# Designing an antibody against a bacterial LAGLIDADG homing endonuclease domain-containing protein

The target sequence: MQGNKTLVNAPEDKVFWVHDGPKLRNLVDLRDLLQGLKESMFKFHVSEAKNDFANWINDVLGEAELAKKLRKIKSKRYTFKALNNYLVDHFGV

The starting antibody Fv, with heavy (H:) and light (L:) chains each numbered sequentially: VH: QVQLVQSGSELKKPGASVKVSCKASEYTFTSYPINWVKQAPGQGFEWMGWINTAAGEATYAQGFTGRFVFSLDTSVSTAYLQISSLKAEDTATYYCANKQDYEMEYWGQGTTVTVSS VL: DVVMTQTPPSLPVNPGEPASISCRSSQSLLGIYGETELHWYLQKPGQSPQLLIYKVSNRASGVPDRFSGSGSGTDFTLKISWVEAEDVGVYFCSQDLGVSDTFGGGTKLEIK

Backbone model:
């Protein structure tokens, strides 16, 4: 088991703007969102061609390993499960 | 068209091991996670967890974190469930299912593992 | 884990009559942004389970419109407006809102 990382908040000008939804500051905000998020809101950000969450995680939050794990997942439910595992394993949350 | 074909039923003694296979066809194996589900005789279902087929990373439900191992061989589009130190309570039918989208959910035919002393 | 309680455990029905199956969860299945993660499966004799209804009320592909789902929060119902011989099997509700998926104990539907 790796040592726990400290949760990073996005800078104010780089928070994630969920389509028809809230602003996200960190990975915990994203996990909370994904639990029961509407499919239309999720599919706006994740399709066969793109994953806006993975891009933000990599580019703003600096979690390249997590971004790679999520990039091929096209379902909200499994994005949530994979993110939760990563948070528990690496951040203790 | 999409198919998940599981290995045949097994009769085992307590303390042995078993490895159940789940071979996928007619879709890109690494595009959908594989779930494992246990159904004891005359009982309902217990979700055992899932494996991310792109990353090769397994997630286990509580109660399945010890003697149960999910693995893959992507060269033959196959997922595996291995159960070690078999107990009588492991007697069940085990299903694999590819699940990412409710409209494209497919289940294997099931593999019955019988553990008897 | 979320406990799913199904009633009745056994449901004998005459052909052509309606049937109703209840499922209750130990906590709300409603997500913050509006999705309710309650699903129904049918396992016909000798077969693997198949998805019947997803997200409370959406019929899976190929499911006849005599099947309908309803409910909210913690209380859910599957209805068959007219039971046919092919409907025999065990019906399960399930949830996948949280980290772990859980299933109800099942309702065995039988023709009287």
């Amino acid at each position: 088991m790796q040592g726990n990382k400290t949760l990073v908040n996005a800078p104010e000008d780089k928070v994630f703007w969920v389509h028809d939804g809230p602003k996200l500051r960190n990975l915990v905000d994203l996990r909370d969102l994904l639990q029961g998020l509407k499919e239309s809101m999720f599919k706006f950000h994740v399709s066969e061609a793109k994953n806006d969450f993975a891009n933000w995680i990599n580019d703003v939050l600096g979690e390249a390993e997590l971004a790679k794990k999520l990039r091929k997942i096209k379902s909200k439910r499994y994005t949530f499960k994979a993110l939760n595992n990563y948070l528990v394993d690496h951040f203790g949350v | 068209q999409v198919q998940l074909v599981q290995s045949g039923s097994e009769l085992k003694k307590p303390g042995a091991s078993v490895k159940v296979s789940c071979k996928a066809s007619e879709y890109t194996f690494t595009s959908y996670p594989i779930n494992w589900v246990k159904q004891a005789p005359g009982q309902g279902f217990e979700w055992m967890g899932w494996i991310n087929t792109a990353a090769g990373e397994a997630t286990y439900a509580q109660g399945f974190t010890g003697r149960f191992v999910f693995s893959l061989d992507t060269s033959v589009s196959t997922a595996y469930l291995q159960i070690s130190s078999l107990k009588a309570e492991d007697t069940a039918t085990y299903y694999c299912a590819n699940k990412q989208d409710y409209e494209m959910e497919y289940w294997g035919q099931g593999t019955t593992v019988t553990v008897s002393s | 884990d979320v406990v799913m309680t199904q009633t009745p455990p056994s449901l004998p029905v005459n052909p052509g009559e309606p049937a109703s199956i209840s499922c209750r969860s130990s906590q709300s299945l409603l997500g913050i942004y509006g999705e309710t993660e309650l699903h129904w499966y049918l396992q016909k004799p000798g077969q693997s389970p198949q998805l019947l209804i997803y997200k409370v009320s959406n019929r899976a592909s190929g499911v006849p419109d005599r099947f309908s789902g309803s409910g909210s929060g913690t209380d859910f119902t599957l209805k068959i407006s007219w039971v046919e011989a092919e409907d025999v099997g065990v019906y399960f509700c399930s949830q996948d809102l949280g980290v772990s998926d859980t299933f109800g104990g099942g309702t065995k539907l039988e023709i009287k």

Every structure here is computed, and every verdict on whether a change helps, harms or preserves binding is a prediction rather than a measurement.

## The light-chain loops and CDR-H2

Round 1 combines L:G31P, L:G34A and L:L97I, and it underperforms the starting design in silico by a wide margin. Originally the CDR-L1 glycines skim the target's loop around Q35, G36 and K38 (target residues carry no prefix), while L:L97 rests against Q35. The variant has no reliable pose. Replacing glycines may restrict the loop's shape, but no single mutation can be blamed.

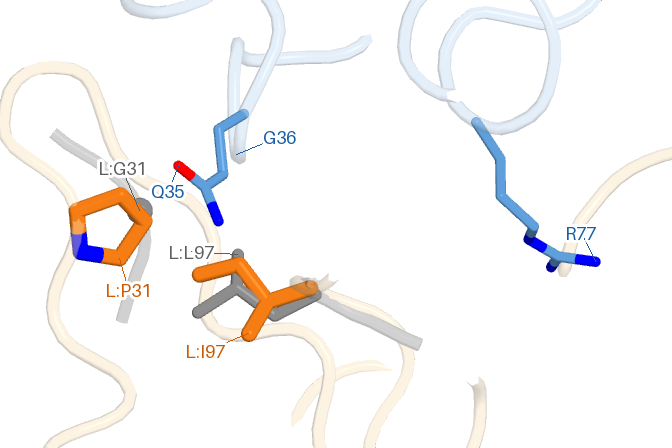
L:L97I and L:G31P near target Q35, G36 and R77, with old side chains gray, new ones orange and target residues blue. These views use one predicted model apiece and draw its polar contacts as dashes; the text follows the consensus of the predictions, so the two can differ.

Round 2 pairs H:E57R with L:S100R and heavily underperforms in silico. H:E57 forms a salt bridge with K69, though it also lies near the acidic D89, and L:S100 grazes K81. No convincing complex emerges, plausibly because both arginines bring positive charge toward target lysines.

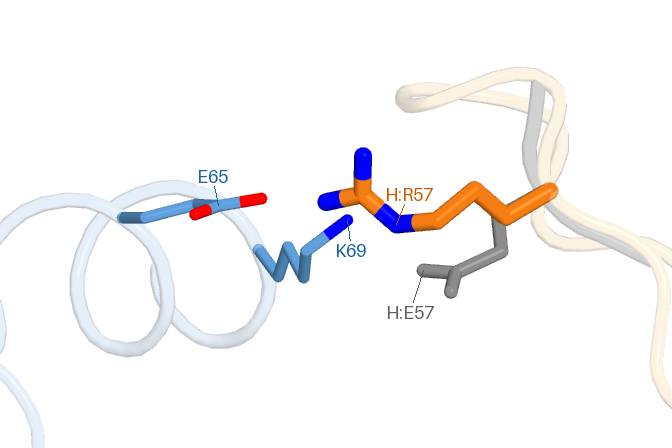
H:E57R laid onto the earlier pose, with target E65 and K69.

In round 3, L:Y33N with L:S100G also underperforms badly in silico. The tyrosine lies against P22 and L33, nonpolar surface that a small, polar asparagine would cover poorly. That may matter more than the serine's faint contact with K81, but the variant's placement is too uncertain to tell.

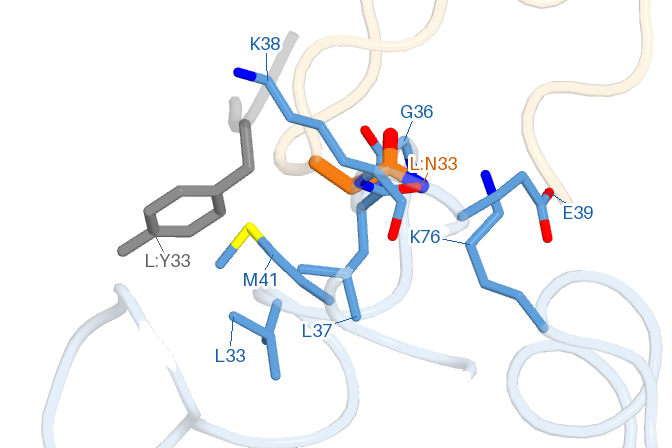
L:Y33N superimposed on the earlier pose, with target L33, G36, L37, K38, E39, M41 and K76.

Round 4 brings H:K99R, L:K55T and L:L97T, a set that strongly underperforms in silico. Before the change, H:K99 brushes Y78, L:K55 pairs with E39 and L:L97 leans on Q35. Threonine cannot supply the salt bridge to E39, which is one possible cause, although the model settles on no dependable arrangement.

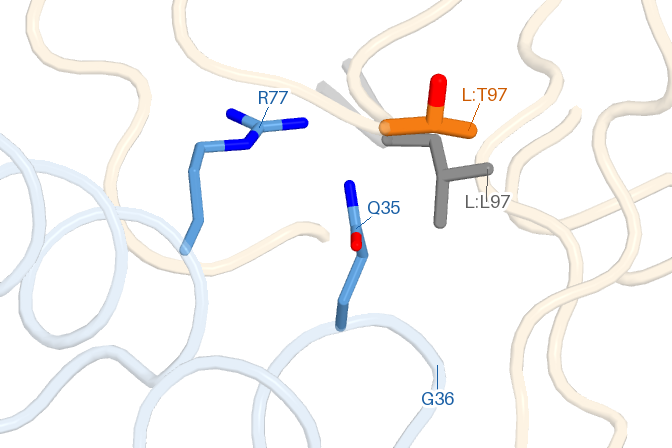
L:L97T beside target Q35, G36 and R77.

## Around the target's K76 and Y78

Round 5 tests H:W50E alone, and the result underperforms sharply in silico. The CDR-H2 tryptophan spreads across Y78, K81 and A82 on a target helix, and glutamate in its place leaves no credible pose. Even with a lysine nearby, this site appears to need a broad nonpolar surface more than a negative charge.

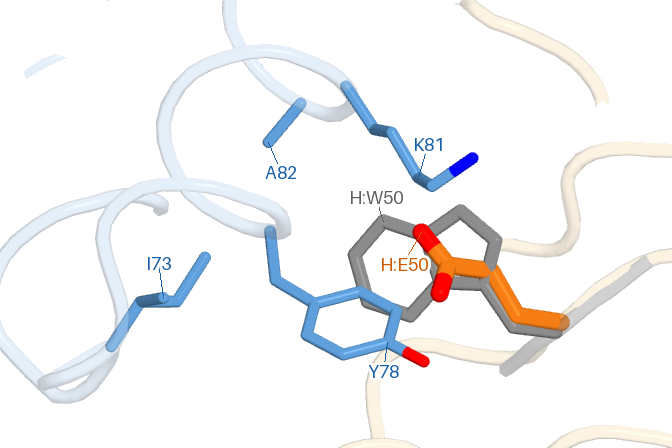
H:W50E placed on the earlier pose, with target I73, Y78, K81 and A82.

With L:E37D and L:K55Y, round 6 underperforms in silico by a large margin. The original residues complement a mixed patch: L:E37 bridges to K76 and L:K55 to E39, although each also sits near a like charge. The variant cannot be placed with confidence. Shortening the acid and removing the base could disrupt both pairings.

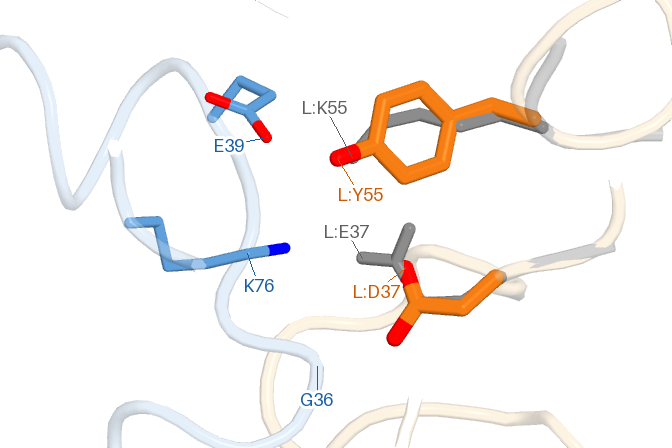
L:K55Y and L:E37D overlaid on the earlier pose, with target G36, E39 and K76.

Round 7 makes the single mutation H:P33A, which severely underperforms in silico. The proline in CDR-H1 sits against the ring of Y78, and with alanine no trustworthy complex is predicted. Proline probably contributes both a snug surface and a stiff backbone.

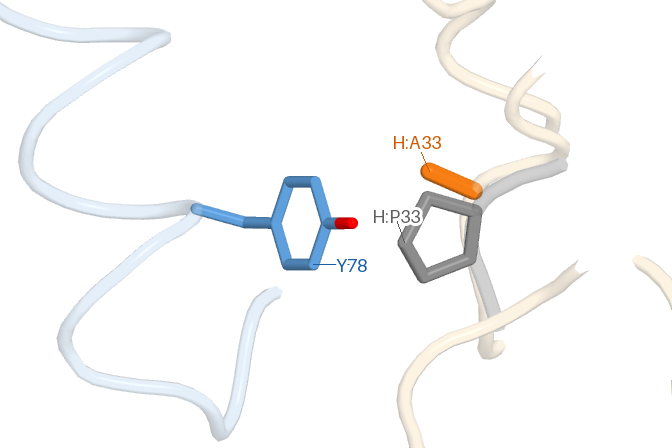
H:P33A mapped onto the earlier pose, with target Y78.

## CDR-L1 and CDR-H3

Round 8 introduces L:G31L and L:I32V, and the pair underperforms in silico. Leucine presses against Q35 and G36, which glycine only skims, while valine loses the isoleucine's faint contact with D32 and Q35. Elsewhere, H:D101 gains a salt bridge to K43, but L:V99 comes away from F80. Extra contact in one loop may come at the expense of fit in another. The starting sequence remains the working design.

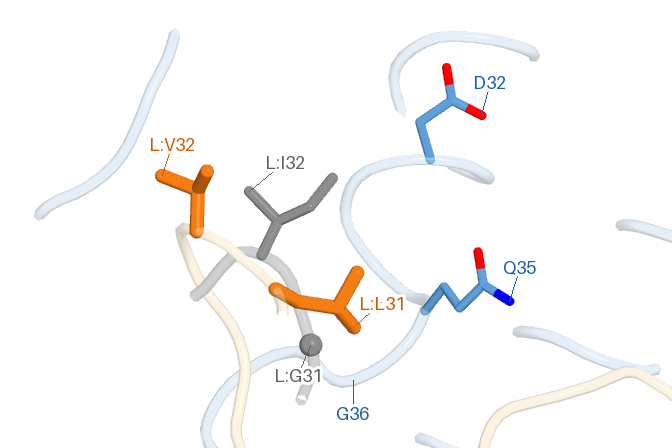
L:G31L and L:I32V beside target D32, Q35 and G36.

In round 9, H:K99D outperforms the working design in silico. The lysine at the base of CDR-H3 hardly reaches Y78, whereas aspartate nestles against it, hydrogen-bonds to it and forms a salt bridge with R77. The likely reason is that an acid complements this basic helix in a way that neither lysine nor round 4's arginine can. The mutation is carried forward.

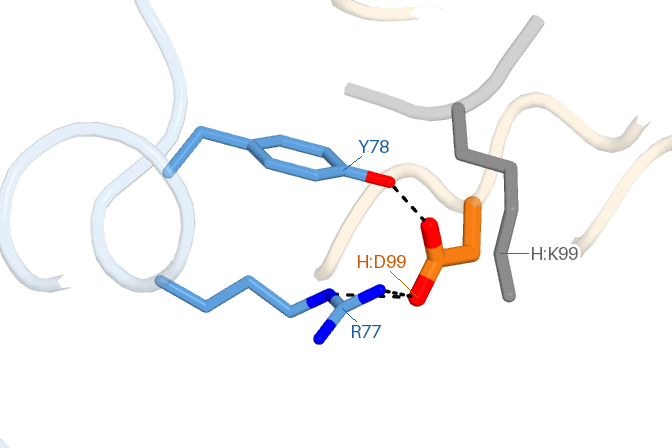
H:K99D with target R77 and Y78.

## The CDR-H2 edge

Round 10 adds H:A55I and L:S100T, which together outperform the working design in silico. Isoleucine lies against K69 where alanine barely reaches, probably using the lysine's hydrocarbon stem, while threonine touches K81 as lightly as serine does. The framework residue H:W47 now meets K81, and H:E57 gives up both a hydrogen bond to N85 and its unfavorable proximity to D89. Credit cannot be divided, and both mutations are kept.

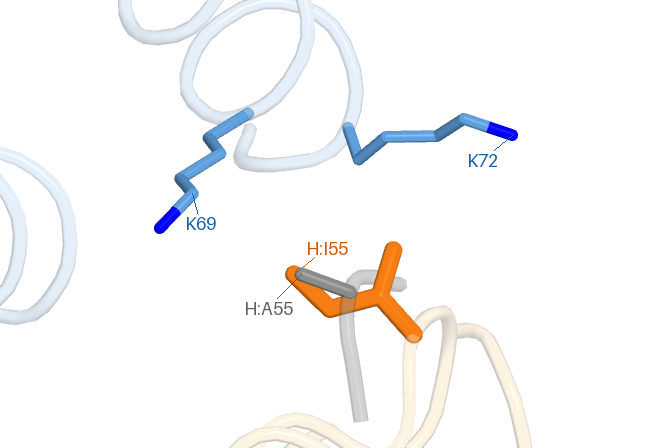
H:A55I with target K69 and K72.

Round 11 combines H:N52L, H:T59Y and L:A60V, and this variant outperforms the working design in silico. Leucine settles against I73 and tyrosine against N85, where the previous side chains make only glancing contact at this stage. Position L:60 has no steady target contact either way, and L:E37 is again close to the like-charged E39. Better packing by CDR-H2 is a reasonable explanation, though no mutation is tested alone. All three join the working design.

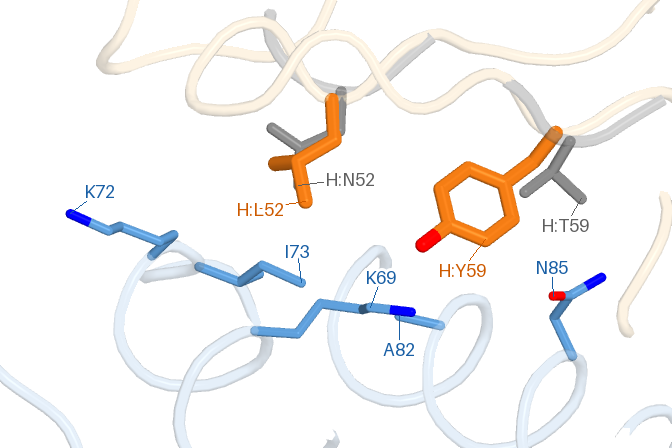
H:T59Y and H:N52L with target K69, K72, I73, A82 and N85.

## Opposite the target's Q35 loop and R77 helix

In round 12, L:Y33F with L:D101G greatly underperforms in silico. Phenylalanine keeps L33 and M41 and lies along G36, L37 and K38, but loses the tyrosine's contact with P22 and its backbone hydrogen bond to K38. Glycine removes salt bridges to R77 and K81. L:D96 picks up K81, yet H:N35 loses its hydrogen bond to R77, H:W47 leaves K81 and H:W50 leaves A82. The lost acid may loosen the grip on this helix, though the missing hydroxyl could also matter.

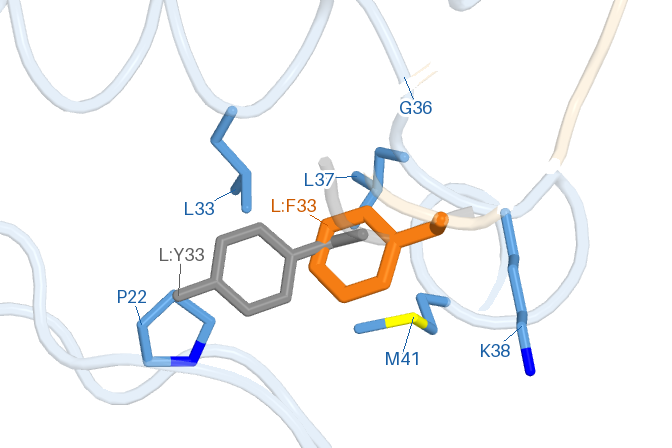
L:Y33F with target P22, L33, G36, L37, K38 and M41.

Round 13 tries L:G31D by itself and underperforms drastically in silico. Glycine only just meets Q35 and G36, yet aspartate leaves the complex without a reliable pose. So slight a contact does not explain the result. Taken with the proline and leucine variants, it suggests that the loop needs glycine's flexibility or small size.

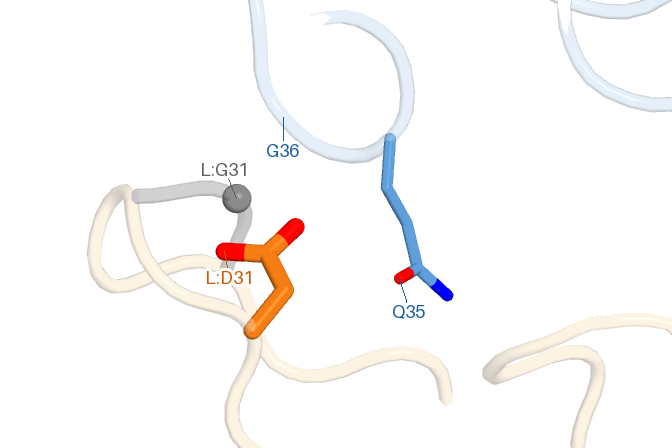
L:G31D near target Q35 and G36.

Round 14, with H:A54V and H:D99N, falls far behind, underperforming the working design in silico. Valine touches K72 as alanine does, and H:I55 gains contact there too. Asparagine keeps the packing and hydrogen bond with Y78 but loses the salt bridge to R77. Alongside round 9, this points to the negative charge as what counts at H:99, although valine's share is unknown.

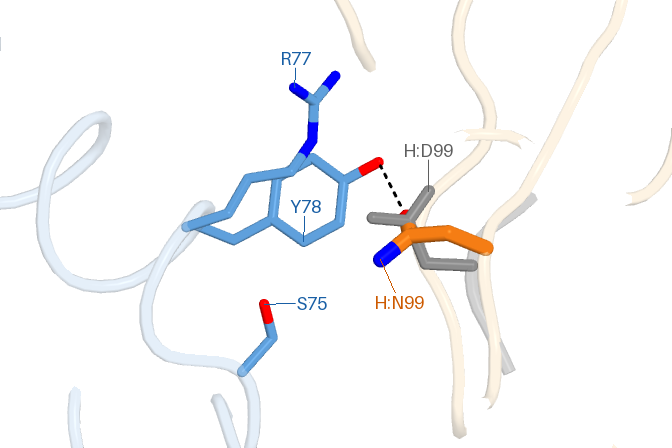
H:D99N with target S75, R77 and Y78.

Round 15 makes H:A54Q, L:Y33S and L:D101W, and the combination underperforms steeply in silico. It replaces the small residue against K72, the ring covering P22, L33 and M41, and the acid bridging R77 and K81. No dependable pose remains, and any of these changes could be responsible.

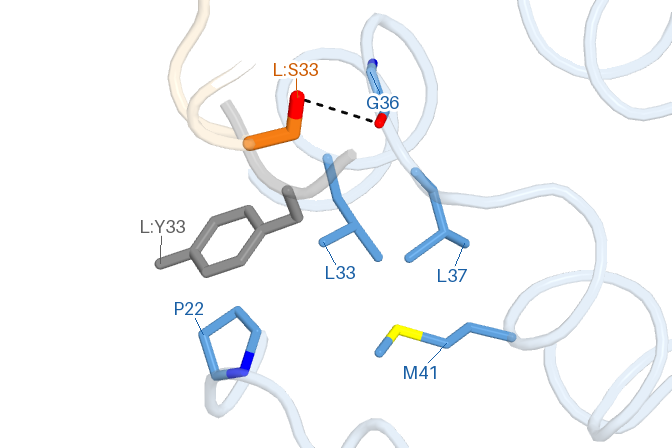
L:Y33S with target P22, L33, G36, L37 and M41.

In round 16, L:L97Y roughly matches the working design in silico. Tyrosine preserves the leucine's packing and backbone hydrogen bond with Q35 and extends to G36, while L:Y33 gains contact with G21. The position seems to have room for a ring without profiting from it, so leucine stays.

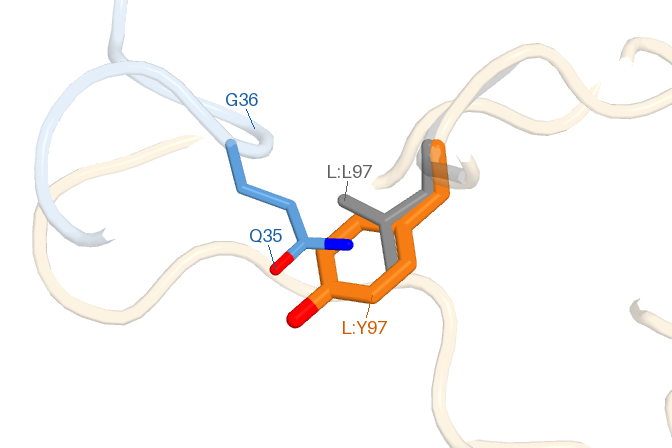
L:L97Y with target Q35 and G36.

## The whole interface

The best design is the one from round 11, carrying H:N52L, H:A55I, H:T59Y, H:K99D, L:A60V and L:S100T. It outperforms the start in silico by a wide margin, and its interface is predicted with confidence.

Its sequence: VH: QVQLVQSGSELKKPGASVKVSCKASEYTFTSYPINWVKQAPGQGFEWMGWILTAIGEAYYAQGFTGRFVFSLDTSVSTAYLQISSLKAEDTATYYCANDQDYEMEYWGQGTTVTVSS VL: DVVMTQTPPSLPVNPGEPASISCRSSQSLLGIYGETELHWYLQKPGQSPQLLIYKVSNRVSGVPDRFSGSGSGTDFTLKISWVEAEDVGVYFCSQDLGVTDTFGGGTKLEIK

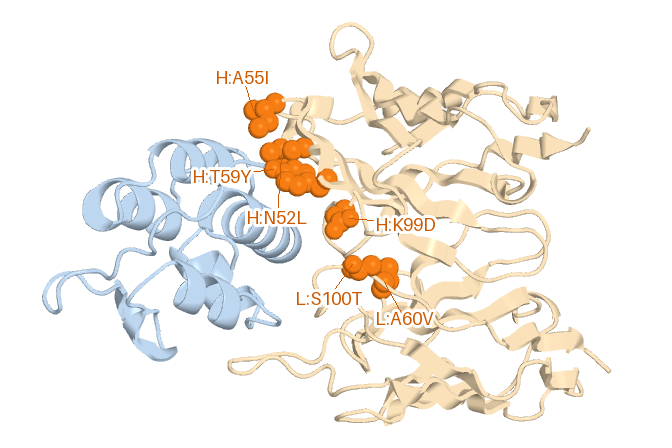
The whole final complex, with the target pale blue, the binder pale orange and side chains that differ from the start as orange spheres.

The predictions favor a binder that meets the target's R77, Y78 and K81 with both shape and charge. H:P33 and H:W50 supply ring surfaces against Y78, with H:N35 adding hydrogen bonds. Acids answer the basic residues: H:D99 and L:D96 face R77, and L:D101 bridges R77 and K81. The case is clearest for H:P33, H:W50 and H:D99, each tested alone.

Around this center, the favored design has leucine at H:52 against I73, tyrosine at H:59 against N85, alanine at H:54 and isoleucine at H:55. It keeps the charge pairs of H:E57 with K69, L:E37 with K76 and L:K55 with E39, and the tyrosine at L:33 over P22, L33 and M41. These preferences are less certain, because they come from combined mutations. Opposite Q35, L:31 is best left as glycine, while L:97 accepts leucine or tyrosine.

The predictions argue against stripping the rings from around Y78, neutralizing the acids or adding positive charge opposite the target's basic residues, and replacing the glycine at L:31 to gain more contact.